# Substitutions in a minibinder against a bacterial CSD domain-containing protein

The target is a CSD domain-containing protein from Bacteria.

Target sequence: MSAREQGTVKWFNNSKGYGFIKRDSGDDIFVHYTSIKGSGFRSLEQGQRVEFSVAQGKKGLQAQDVVVLD

Starting binder sequence: QSESERAARVNNRAFQLVASAISLFQSGRASARRLIRRIDRAIRAAERGRRVSADDPEMVDILADMIQKLRELKRIAEARLQ

Structure prediction before any mutation:
């Protein structure tokens, strides 16, 4: 099981499917739409509270298993 | 191995600088000149990211979009000078 962090969505580009989450731990983290959990619409909105894990992938550090809390 | 790790490191730097530049813009608290310097640094980092990610068209497109966004923010910041 991966450690979970919380953060707030800074912005998300719906047409390109990427954005950034401000981690409660301080630094921002990249998020791709394929990492958003749930059925149907995979999008984030500025200001949403989210829970996620952090992974080091081939393309860099990114949020994984992103769940909207609000 | 080594190439994959280098690409990840370059992209991580780009993501941090892009996110930082956009946050600085949104804060409304930076001088136009400081903001332009931060945006230029972020653009250069994202351009490096595109080069090391050339074999990943999706990542190239994402980084190009980040550069486009930063250029628009730069135009706004430049207007504040004159």
């Amino acid at each position: 099981m991966s450690a979970r962090e919380q953060g707030t969505v800074k912005w998300f580009n719906n047409s390109k499917g990427y954005g950034f989450i401000k981690r409660d731990s301080g630094d921002d983290i990249f998020v791709h739409y394929t990492s958003i959990k749930g059925s149907g619409f995979r999008s984030l909105e500025q200001g949403q509270r989210v829970e996620f894990s952090v992974a080091q992938g081939k393309k860099g550090l990114q949020a994984q298993d992103v769940v909207v809390l609000d | 191995q080594s190439e994959s790790e280098r690409a990840a490191r370059v992209n991580n730097r780009a993501f941090q600088l892009v996110a930082s530049a956009i946050s600085l813009f949104q804060s409304g608290r930076a001088s136009a000149r400081r903001l332009i310097r931060r945006i230029d640094r972020a653009i250069r980092a994202a351009e490096r990211g595109r080069r090391v990610s050339a074999d990943d068209p999706e990542m190239v497109d994402i980084l190009a979009d980040m550069i486009q966004k930063l250029r628009e923010l730069k135009r706004i910041a430049e207007a504040r000078l004159q």

All structures and binding effects described here are computed rather than measured.

## Helices 1 and 3 along the target's strands

Round 1 introduces N12L/Q16Y into binder helix 1, and predicted affinity falls sharply. Binder N12 and Q16 originally hydrogen-bond to the backbone of target L61 and D28, respectively. Both amides are removed, and the variant cannot be placed reliably on the target. The starting design remains the parent sequence, the best design so far and the basis for the next round.

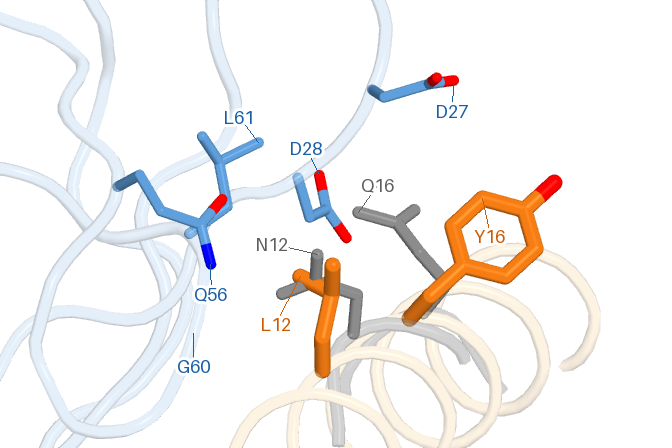
N12L/Q16Y near target D28, G60 and L61, with old side chains gray, new ones orange and target residues blue. In every panel, a dashed line is a polar contact in that particular model; only those that persist from model to model count as bonds in the text.

With N12S/D65E in round 2, predicted affinity falls. Serine keeps the bond to target L61 but loses the packing against G60 and L61, while glutamate on helix 3 preserves the bonds to target N13 and Y18. Binder Q16 also loses its backbone bond, and a new salt bridge from binder E58 to target K59 apparently fails to compensate.

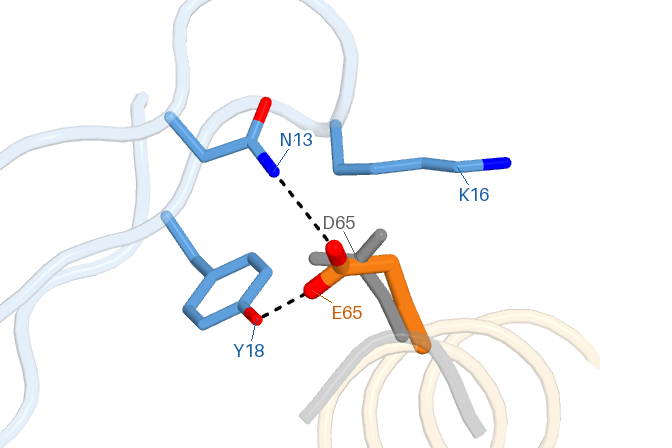
D65E beside target N13, K16 and Y18.

Round 3, N12D/F15W, is disfavored by the calculation. Aspartate retains the bond to target L61 and adds one to Q56, though it no longer rests against L61. Tryptophan, like phenylalanine, lies against target F20 and F30, and it also bonds to the target K59 backbone. These contacts do not readily explain the decline.

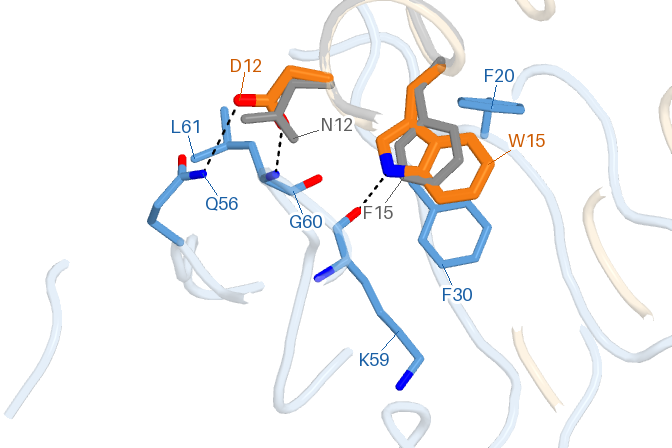
N12D/F15W with target F20, F30, Q56, K59 and L61.

A19F/D65Y, in round 4, is strongly disfavored and yields no dependable bound structure. Binder A19 sits against target F20 and D28, where a phenyl ring may not fit, though its effect cannot be separated from that of replacing the carboxylate at binder position 65.

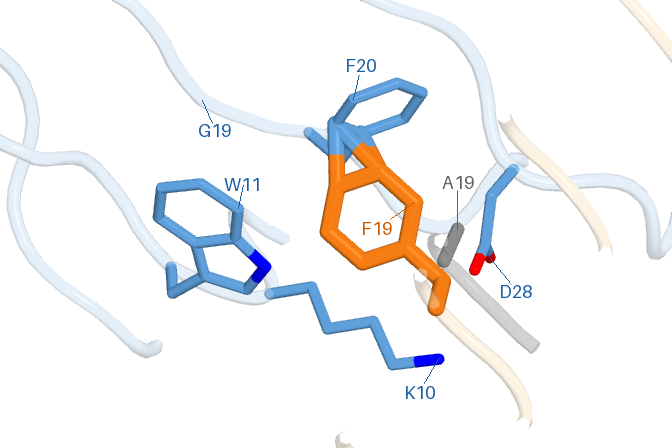
A19F among target K10, W11, F20 and D28.

In round 5, S4A/F15Y leaves predicted affinity essentially unchanged. Binder position 4 only grazes target K58 with either side chain. Tyrosine keeps the contacts with target F20 and F30 and adds a bond to the K59 backbone, without evident benefit. Neither substitution is carried forward.

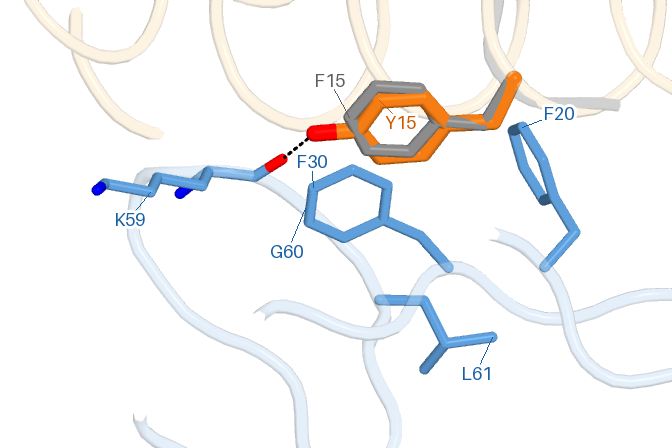
F15Y with target F20, F30 and K59.

Round 6 tests Q16N/S23I, and predicted affinity falls. Asparagine, one methylene shorter than glutamine, no longer bonds to the target D28 backbone. Isoleucine replaces serine's hydrogen bond to target K10 with simple packing. Either lost bond could contribute.

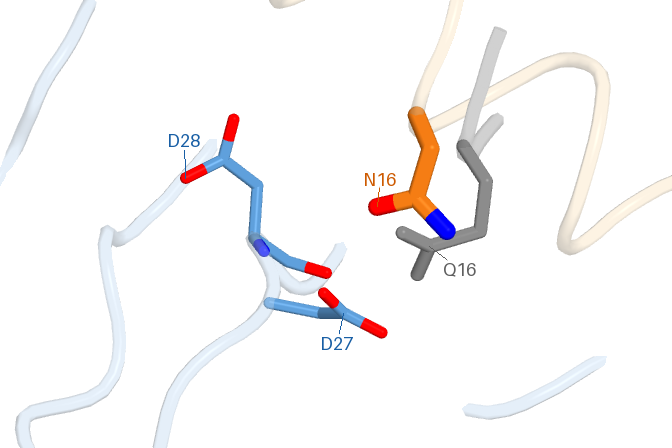
Q16N beside target D27 and D28.

## The aromatic surface around target W11 and Y18

I22E/D65E is strongly disfavored in round 7, with no reliable model of the complex. Binder I22 normally lies against target W11. Since the D65E variant in round 2 still adopts a defined binding mode, the likelier culprit is a charge placed against that indole ring.

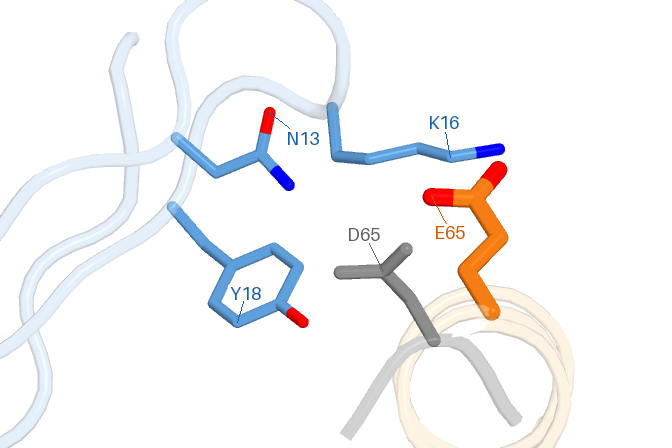
D65E with target N13, K16 and Y18.

After A8G/M66K in round 8, predicted affinity falls steeply and the binder's placement becomes uncertain. Binder M66 spans target Y18, F20 and F30, so lysine would probably bury a charge among aromatic rings. Binder A8 only brushes the target loop around K58, but glycine could destabilize helix 1.

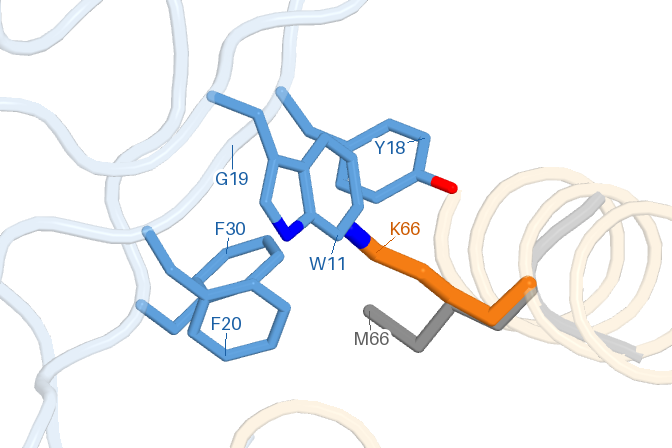
M66K, overlaid on the earlier design's pose, with target Y18, F20 and F30.

## Polar contacts beside the aromatic surface

Round 9 combines Q16R/D65E, which the calculation strongly disfavors. Arginine lies against target D27 but lacks glutamine's bond to the D28 backbone, suggesting that complementary charge is not enough here. Glutamate keeps the bond to target N13 but not to Y18, and the salt bridge from binder D61 to target K16 disappears.

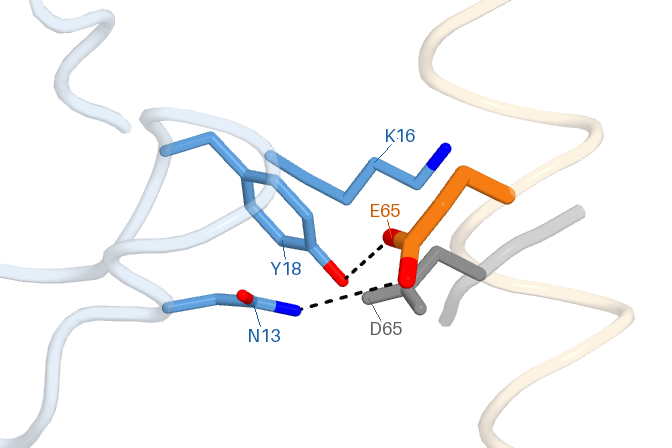
D65E near target N13, K16 and Y18.

For F15W/D65Y in round 10, predicted affinity falls markedly. Tryptophan again reaches the target K59 backbone, and binder A8 and N11 gain bonds to the target K58 backbone. However, tyrosine lacks aspartate's bond to target Y18, binder Q16 loses its hydrogen bond and binder D61 its salt bridge. These losses may outweigh the gains.

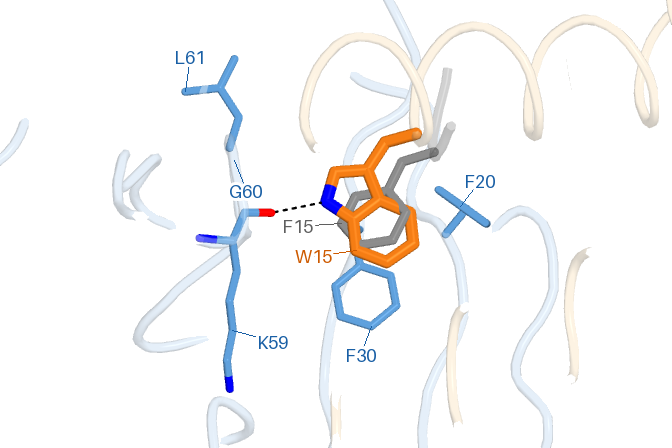
F15W beside target F20, F30 and K59.

S4D/N11D, tested in round 11, is heavily disfavored. Binder position 4 loses its faint contact with target K58, while position 11 stays marginally in touch with target K59. Neither aspartate forms a salt bridge with these lysines, and the contacts leave the size of the drop unexplained.

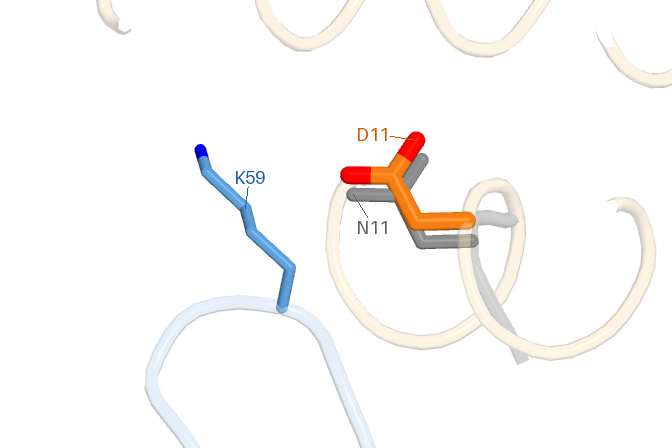
N11D near target K59.

Round 12 makes S4A/Q16I, and predicted affinity falls. Neither new residue holds a stable target contact. Because S4A also occurs in the neutral round 5, suspicion rests on isoleucine, whose side chain cannot hydrogen-bond to the target D28 backbone.

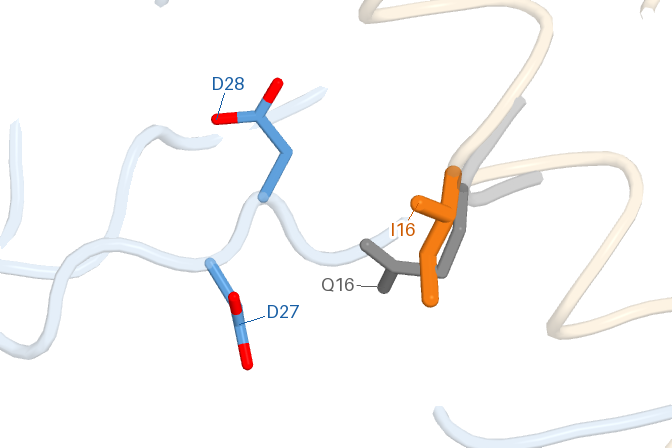
Q16I near target D27 and D28.

With N12K/D61E in round 13, predicted affinity falls substantially. Lysine gives up asparagine's contacts with target G60 and L61, and glutamate, despite keeping the charge, loses the salt bridge to target K16. The backbone bond made by binder Q16 also disappears. The parent sequence is still the starting design.

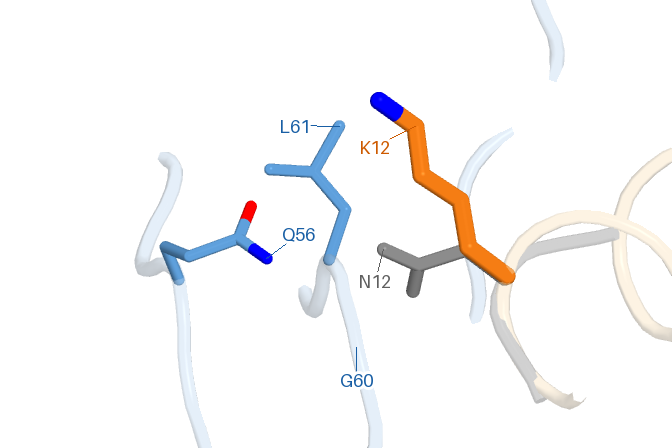
N12K with target Q56, G60 and L61.

## Target F20, F30 and the neighboring lysine loop

Round 14 introduces F15V/K69V, and predicted affinity rises sharply. Binder V15 maintains contact with target F20 and F30, while binder V69 takes lysine's place against target W11. Elsewhere, binder V18 meets target F20, binder Q16 settles against target D28, and binder A8 forms a backbone-to-backbone bond with target K58.

A smaller residue at position 15 may let helix 1 seat more closely, and an uncharged one at 69 may suit the indole better, but neither substitution is tested alone. Both enter the parent sequence.

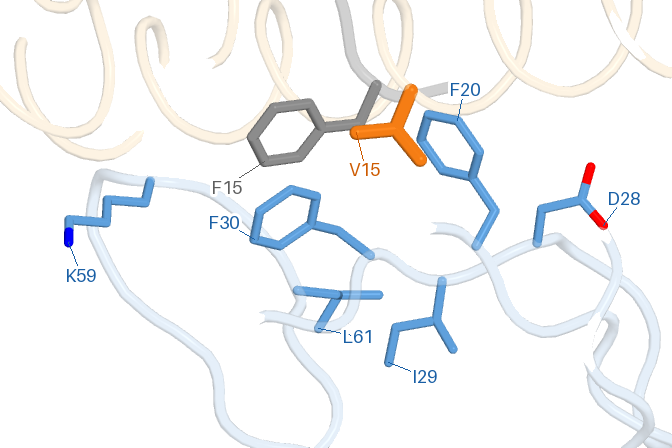
F15V among target F20, D28, I29 and F30.

A8N/V18K, in round 15, is strongly disfavored relative to this new parent sequence, and no trustworthy binding mode emerges. Asparagine may crowd the close approach of binder A8 to target K58, while lysine puts a charge where binder V18 meets target F20.

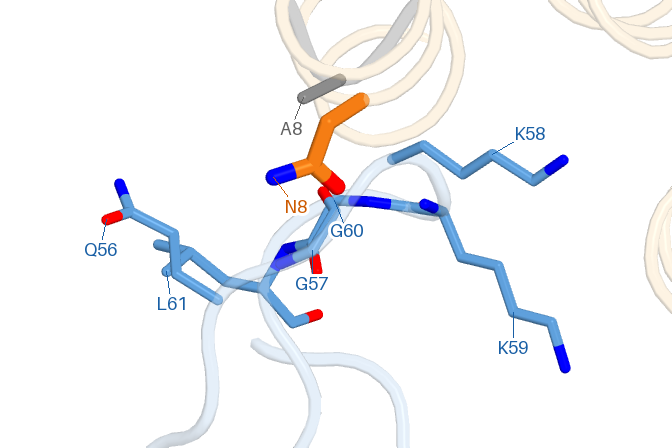
A8N, overlaid on the earlier design's pose, near target G57, K58 and K59.

Round 16 tests Q16D/I62L, and predicted affinity falls steeply. Aspartate trades glutamine's backbone bond for a negative charge close to target D28, which probably repels it. Leucine still contacts target Y18 and F30, but bonds from binder E58 to target H32 and from binder D65 to target N13 and Y18 are lost.

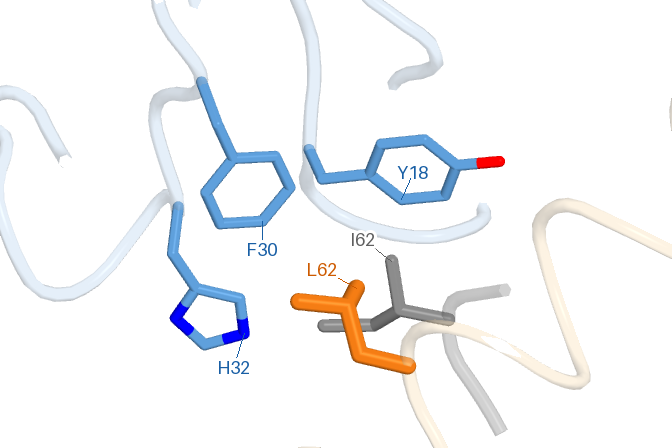
I62L with target Y18, F30 and H32.

In round 17, Q26Y/I62F is heavily disfavored, and the complex cannot be modelled with confidence. Binder Q26 only skims target K10, W11 and Q46, whereas binder I62 rests directly against target Y18 and F30. Crowding at position 62 is plausible, although the tyrosine could also contribute.

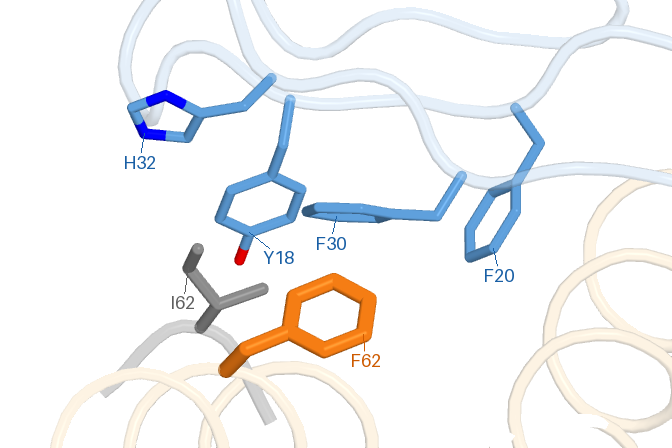
I62F among target Y18, F20, F30 and H32.

With S23G/M59Y in round 18, predicted affinity rises. Tyrosine on helix 3 keeps methionine's contact with target K59 and also reaches target F30. Serine at position 23 only grazes target K10 in this background, as does glycine. Binder A7 and N11 gain contacts with target K58, and the binder A19 backbone bonds to target K10, while binder E58 loses its links to target H32 and K59. Wider coverage of the aromatic surface may explain the gain, though neither substitution is isolated. Both join the parent sequence.

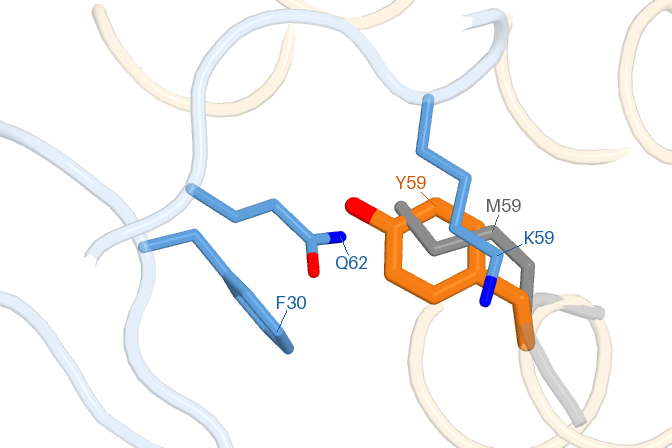
M59Y beside target F30, K59 and Q62.

Round 19, S20Y/M66F, is strongly disfavored by the calculation and is not retained. Binder position 20 remains peripheral to target K10 and D28, and phenylalanine meets target Y18, F20 and F30 as methionine does. Binder D65 gains a salt bridge to target K16, but hydrogen bonds to target K10, N13 and Y18 are lost, along with the contact between binder I22 and target F20. A rigid ring may fit less well than flexible methionine.

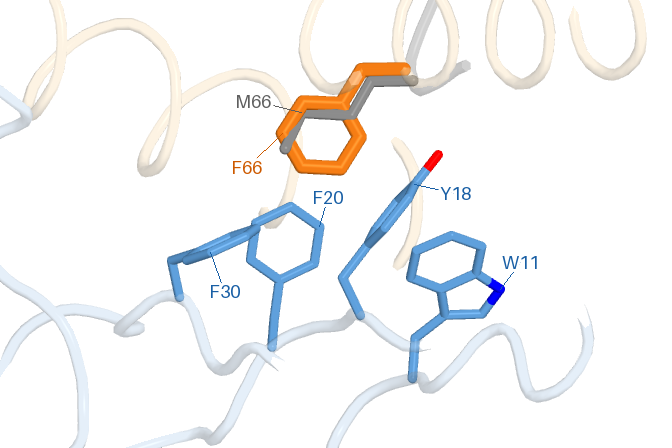
M66F among target W11, Y18, F20 and F30.

## The whole interface

The best design carries F15V/S23G/M59Y/K69V. Its predicted affinity is far above that of the starting design, and its interface is modelled with confidence.

Final binder sequence: QSESERAARVNNRAVQLVASAIGLFQSGRASARRLIRRIDRAIRAAERGRRVSADDPEYVDILADMIQVLRELKRIAEARLQ

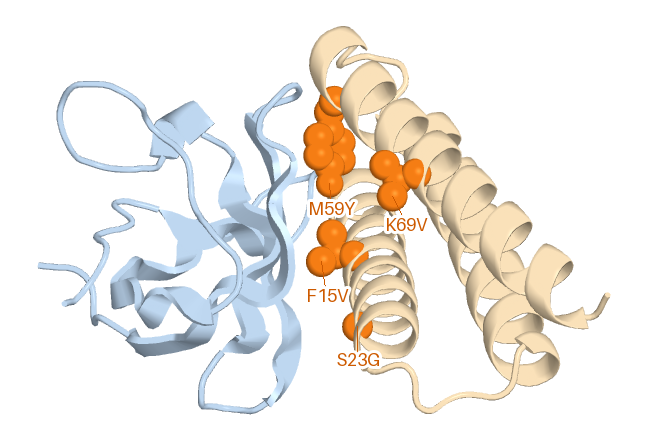
The final complex, with the target pale blue, the binder pale orange and side chains that differ from the start as orange spheres.

The predictions favor covering target W11, Y18, F20 and F30 mainly with small or medium nonpolar side chains. Binder V15, V18, A19 and I22 provide these on helix 1, and I62, M66 and V69 on helix 3, where binder Y59 adds a ring against target F30 and K59.

Around this patch, they favor amides at binder positions 12 and 16, bonded to the backbone of target L61 and D28, and aspartate at 65, bonded to target N13 and Y18. In the final model, binder A7, A8 and N11 engage the target's lysine loop, and binder D55 and D56 form salt bridges with target K58 and K59, respectively.

The calculation disfavors variants with charge at binder positions 18, 22 or 66, aromatic rings at 19, 62, 65 or 66, or any tested replacement of N12 or Q16. Enlarging position 15 adds contacts without predicted benefit. Because all substitutions come in pairs, these preferences for individual positions remain inferences.